# Side-chain swaps in a minibinder against ribosomal protein uL30

The target was the large ribosomal subunit protein uL30 from Alphaproteobacteria.

Target sequence: MAAKKKTEAKSTVKVTQIGSPIGRPADQGATLVGLGLNKMHRTRELEDTPAVRGMITKVRHLVRVED

Starting binder sequence: GEIPPDTVYADPLRETPDGRDFFVTYQREEDEEGEPYLEGYIFYMRDGEVTQLAGPFRSYEAEEIIARARRIVERYLREEER

Predicted structure:
Amino acid sequence: MAAKKKTEAKSTVKVTQIGSPIGRPADQGATLVGLGLNKMHRTRELEDTPAVRGMITKVRHLVRVED
Amino acid sequence: GEIPPDTVYADPLRETPDGRDFFVTYQREEDEEGEPYLEGYIFYMRDGEVTQLAGPFRSYEAEEIIARARRIVERYLREEER
């Protein structure tokens, strides 16, 4: 294992950027960056943790959550 | 298996008495030559609001990103106490 955190936890969530942070409060853009969403229609698989859930909630209108 | 390029990790760093939860995120990216590296960012969350403290950082090891992020948070908090 390459010293990276294992992702074998059963709780992950896929999130896709569907909206632009342009014209919105700057903290929403920073939140997208922290979720690894740096481009329209990009999809990331995220650990389902309270920190990640809080970030998703903050930018809920700019992303789509896959079940 | 290879580590998926679309996975983002988030590790806690520090909690403060004023309710800030500091954490680092990092993901695998590729440089201009196609070589993988990790790119990291430091945030804190307070009352459901996220603020970016630092980043991006490049490294080839998650432990290095986490250790560097912890040092940055500790320095930030020490300077804030002035």

All structures and outcomes described here were computed predictions, and no binding was measured.

## Trial 1: R28L

The swap R28L, in the binder's second strand, left predicted binding about level with the starting design. Arg28 had only grazed target Arg44, and leucine likewise just brushed Arg44 and Ala3. With so little contact either way, the side chain probably mattered little. The starting design was retained.

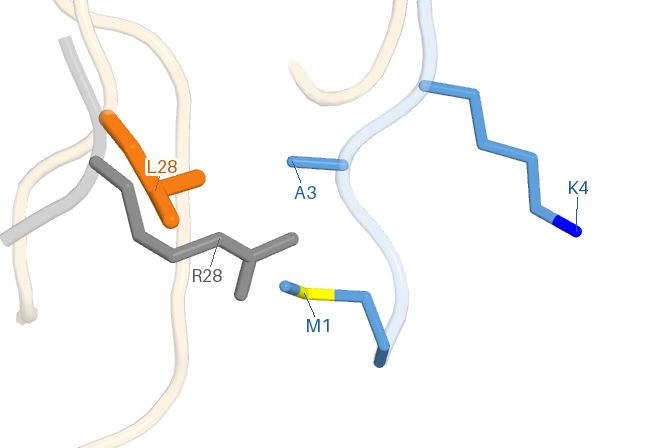
R28L beside target Met1, Ala3 and Lys4, with the old side chain in gray, the new one in orange and target residues in blue. Each close-up shows one of several predicted models, with close polar atoms joined by dashes; the text counts only contacts that most of the models share.

## Trial 2: T7R

T7R, in the first strand, came out ahead in the prediction. Binder Thr7 had scarcely reached target Glu45, whereas arginine lay against it and formed a salt bridge with Glu47. A longer polar side chain apparently suited this acidic patch. The swap was carried forward.

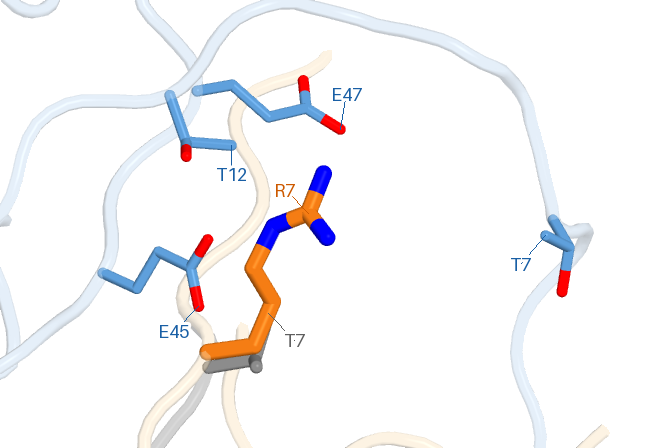
The binder's T7R swap with target Thr12, Glu45 and Glu47.

## Trial 3: D11E

Predicted binding was weaker with the first-strand swap D11E than for the best design so far. Asp11 had sat near the similarly charged target Glu47, while glutamate made no lasting target contact. Relieving that repulsion might have been expected to help, so the contacts did not explain the result.

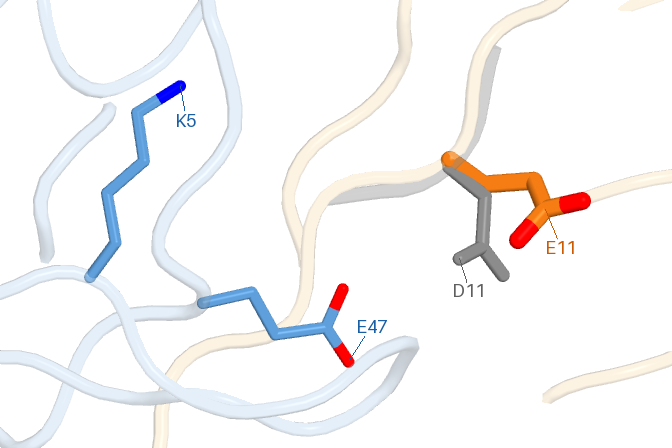
D11E with target Lys5 and Glu47.

## Trial 4: V8L

V8L, also in the first strand, had a negative predicted effect. Val8 had nestled against target Leu35, Arg44 and Leu46 while its backbone paired with Glu45 and Glu47. Leucine kept all but the Arg44 contact. Its branch point, one carbon farther out, may have fitted this site less well.

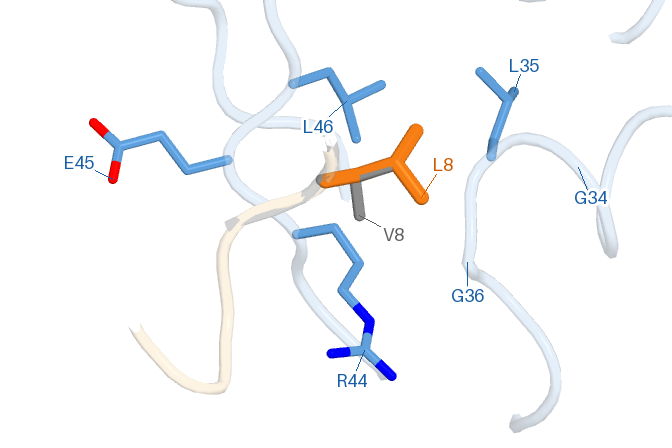
V8L among target Leu35, Arg44, Glu45 and Leu46.

## Trial 5: D6Y

With D6Y, in the loop before the first strand, the design was predicted to bind worse. Both residues hydrogen-bonded to target Glu45 backbone to backbone, and the ring added no packing. The unchanged contacts left the loss unexplained.

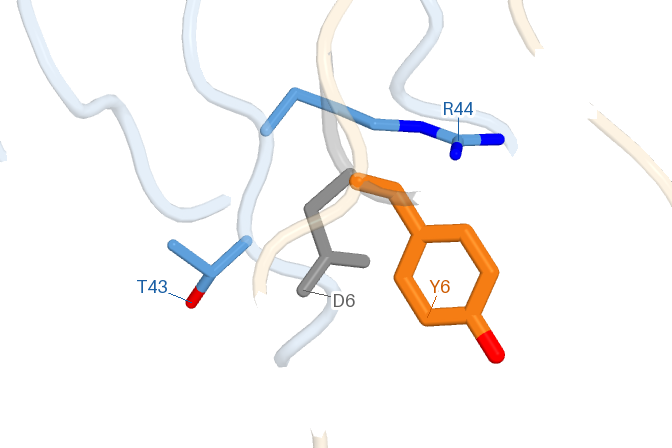
D6Y near target Thr43 and Arg44.

## Trial 6: Y9V

The first-strand swap Y9V came out behind in the prediction. Tyr9 had rested against target Lys5 and Glu47, but valine held no consistent contact. It was probably too small to replace the surface of the ring.

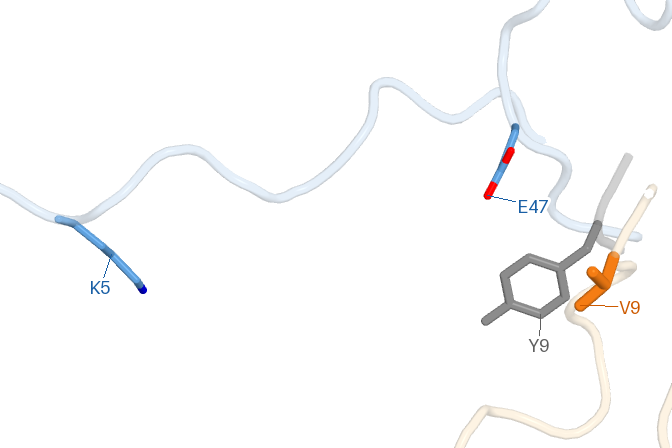
Y9V with target Lys5 and Glu47.

## Trial 7: A10Y

The predicted effect of A10Y, in the first strand, was negative. Ala10 had lightly touched target Glu47, Thr49 and Val52. Tyrosine pressed against Leu46, Val52 and Met55 and hydrogen-bonded to the Gly34 backbone, but the binder shifted and its Val8 lost contact with target Leu35. Making room for the ring may have cost more than the new contacts returned.

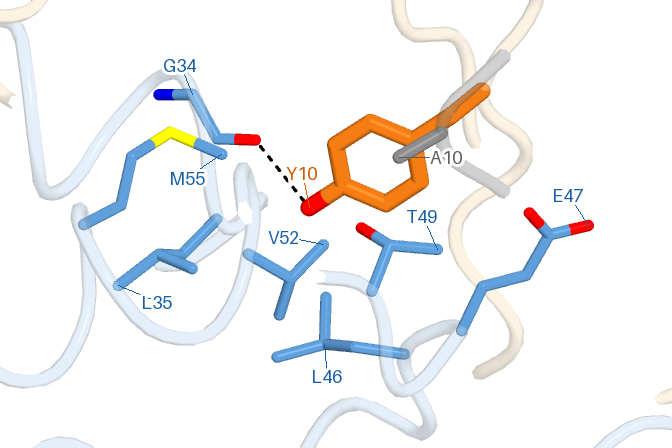
A10Y among target Gly34, Leu46, Val52 and Met55.

## Trial 8: Y9Q

Y9Q weakened predicted binding. Like valine, glutamine failed to maintain the tyrosine's contacts with target Lys5 and Glu47. Since neither a small nonpolar residue nor a longer polar one served, the broad ring was probably what counted. The best design so far still carried only T7R.

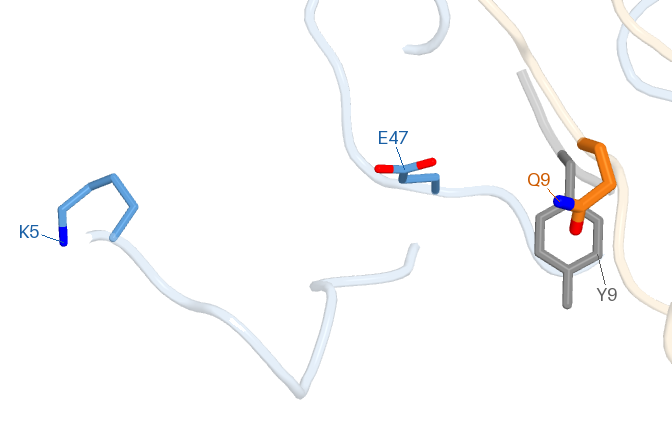
Y9Q with target Lys5 and Glu47.

## Trial 9: Q27F

Q27F, in the second strand, came out far ahead in the prediction. Gln27 had only skimmed target Gly36 and Arg44, whereas phenylalanine packed against both. A flat ring plausibly suited the exposed backbone at a glycine and the long side chain of an arginine.

Nearby, binder Arg28 gained a backbone hydrogen bond to target Arg44, binder Glu29 bonded to target Asn38, and binder Tyr41 met target Gly34. Binder Glu49 also no longer sat near the like charge of target Asp27. The swap joined T7R in the best design so far.

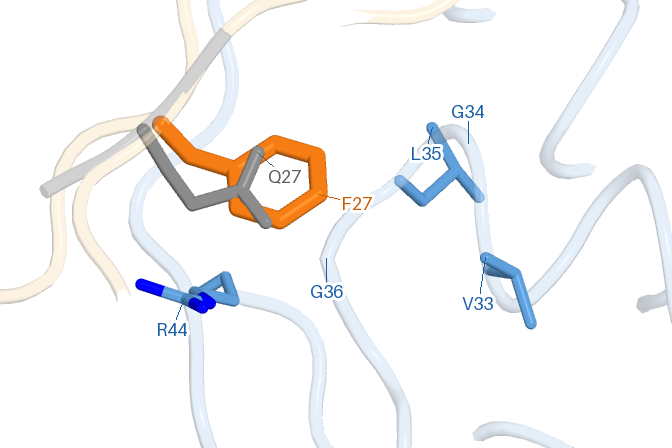
Q27F with target Gly34, Leu35, Gly36 and Arg44.

## Trial 10: F43K

The design carrying F43K, in the third strand, was predicted to bind worse. Phe43 had covered target Thr31, Gly34 and Met55, of which lysine kept only Met55. Binder Thr25 also lost target Met55, and binder Val50 lost its contacts with target Lys58. A slender, charged chain seemed a poor cover for this uncharged helical surface.

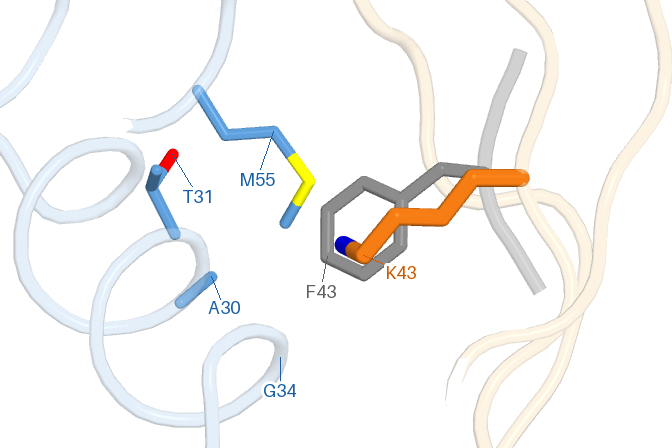
F43K with target Ala30, Thr31, Gly34 and Met55.

## Trial 11: F27K

Predicted binding was far weaker after F27K. Lysine preserved the ring's contact with target Gly36 but not with Arg44, whose positive charge may have repelled it. Binder Arg28 lost its backbone bond to Arg44, and binder Glu29 lost its links to target Asn38 and Arg42. The ring thus appeared to support the neighboring polar contacts.

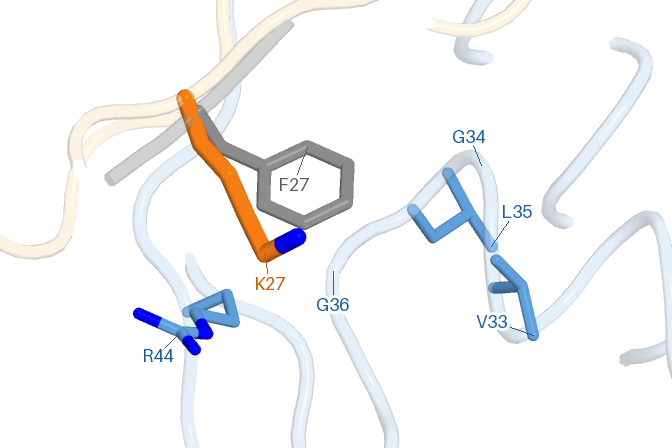
F27K with target Gly34, Leu35, Gly36 and Arg44.

## Trial 12: T25H

T25H, in the second strand, had a strongly negative predicted effect. Like threonine, histidine hydrogen-bonded to the backbone of target Gly34 and touched Met55. The losses lay elsewhere: binder Pro5 gave up its backbone bond to target Arg44, and binder Val8 lost both its packing against target Leu35 and its backbone pairing with Glu47. The bulkier residue may have pried the first strand away.

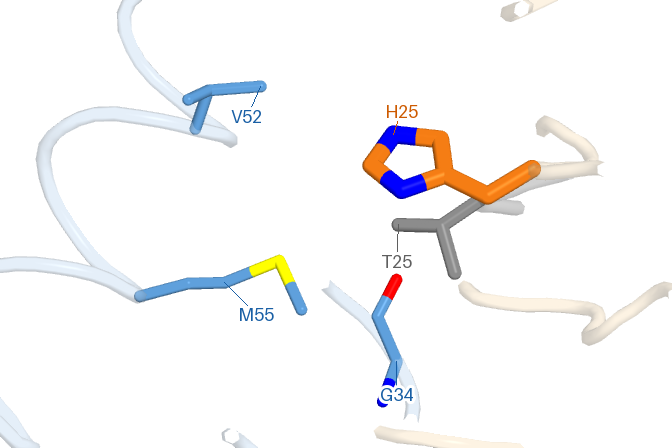
T25H with target Gly34, Val52 and Met55.

## Trial 13: R7H

R7H made little difference to predicted binding and was not kept. Arg7 had lain against target Thr12 and Glu45 and formed a salt bridge with Glu47, whereas histidine touched and hydrogen-bonded to Glu47. A polar contact with that glutamate therefore seemed sufficient, even without a salt bridge.

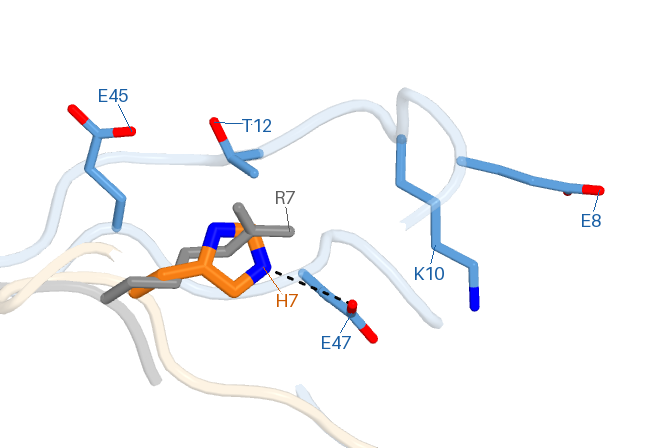
R7H with target Thr12, Glu45 and Glu47.

## Trial 14: D11E

Repeated with Phe27 now in the binder, D11E came out about even in the prediction and was not adopted. Again, the aspartate's closeness to target Glu47 gave way to no stable contact. Removing this like-charge pairing with glutamate had helped in neither background.

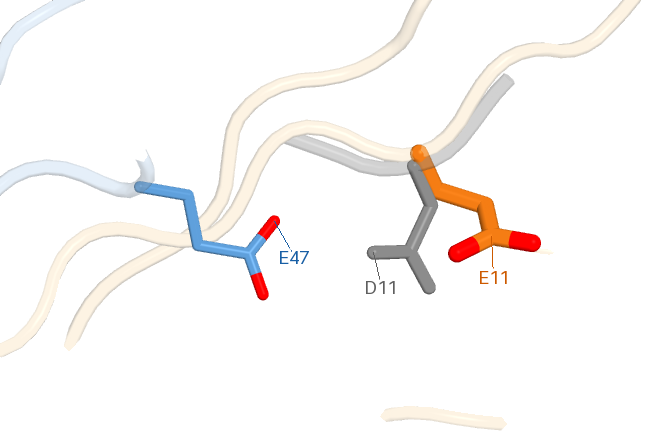
D11E with target Glu47.

## Trial 15: V8M

Predicted binding was essentially unchanged by V8M. Methionine kept the backbone pairing and the packing against target Leu35 and Leu46. Like leucine it lost Arg44, but it also reached Val52, which may have compensated. Elsewhere, binder Phe27 gained contact with target Leu35, while binder Tyr9 lost target Glu47. Valine was retained.

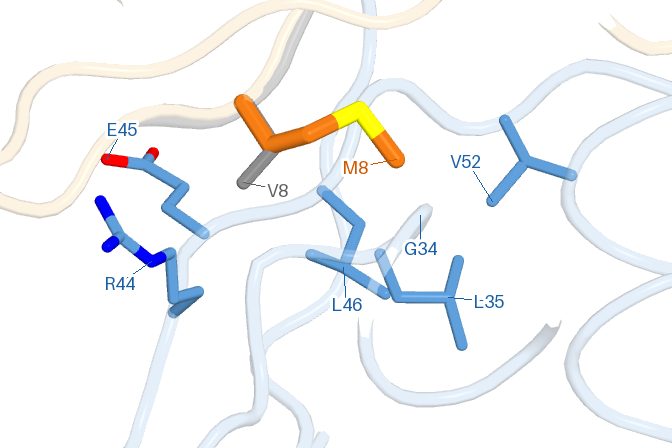
V8M among target Leu35, Arg44, Leu46 and Val52.

## Trial 16: P5G

The loop swap P5G had a neutral predicted effect and was set aside. Both residues hydrogen-bonded to target Arg44 through their backbone, which probably explained why the proline ring was dispensable. Binder Arg7 lost its packing against target Glu45 without evident cost.

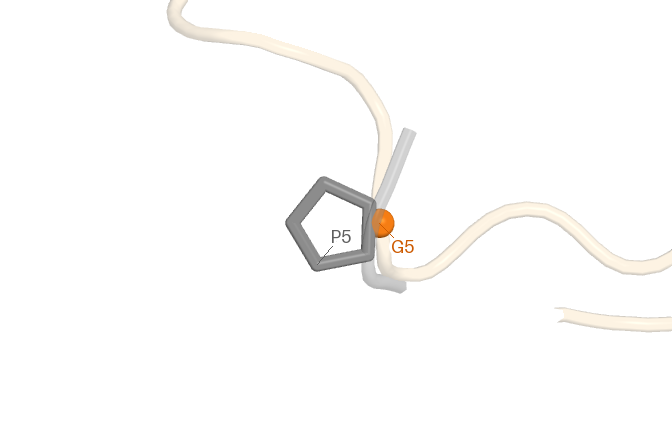
Close-up of P5G in the binder.

## The final design and what the predictions favored

The best design overall carried T7R and Q27F. It was predicted to bind far better than the start, with a confidently modelled interface.

Final binder sequence: GEIPPDRVYADPLRETPDGRDFFVTYFREEDEEGEPYLEGYIFYMRDGEVTQLAGPFRSYEAEEIIARARRIVERYLREEER

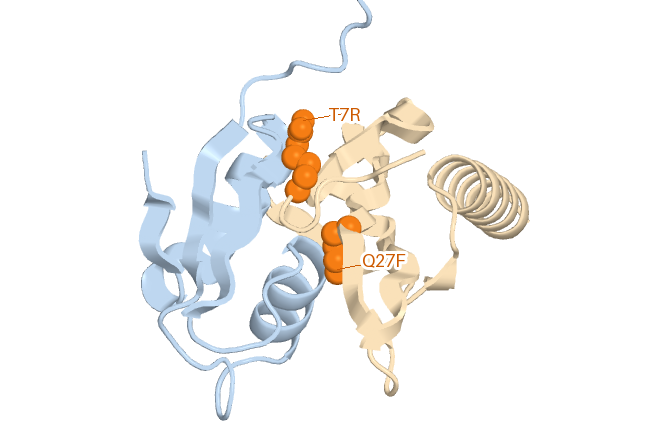
The whole final complex, with the target in pale blue, the binder in pale orange and the changed side chains, Arg7 and Phe27, as orange spheres.

The predictions favored a binder that paired its backbone at positions 6 and 8 with target Glu45 and Glu47. Along this edge, they preferred arginine or histidine at position 7 to engage Glu47, valine or methionine at position 8 against target Leu35 and Leu46, and tyrosine at position 9. Across the binder's sheet, they favored phenylalanine at position 27 against target Gly36 and Arg44, which gave the largest gain, and at position 43 over target Thr31, Gly34 and Met55.

Small residues, alanine and threonine, were preferred at binder positions 10 and 25, where larger rings made local contacts but disturbed others. The predictions also argued against lysine in place of either phenylalanine, leucine at position 8 and tyrosine at position 6, and offered no reward for glycine at position 5 or glutamate at position 11.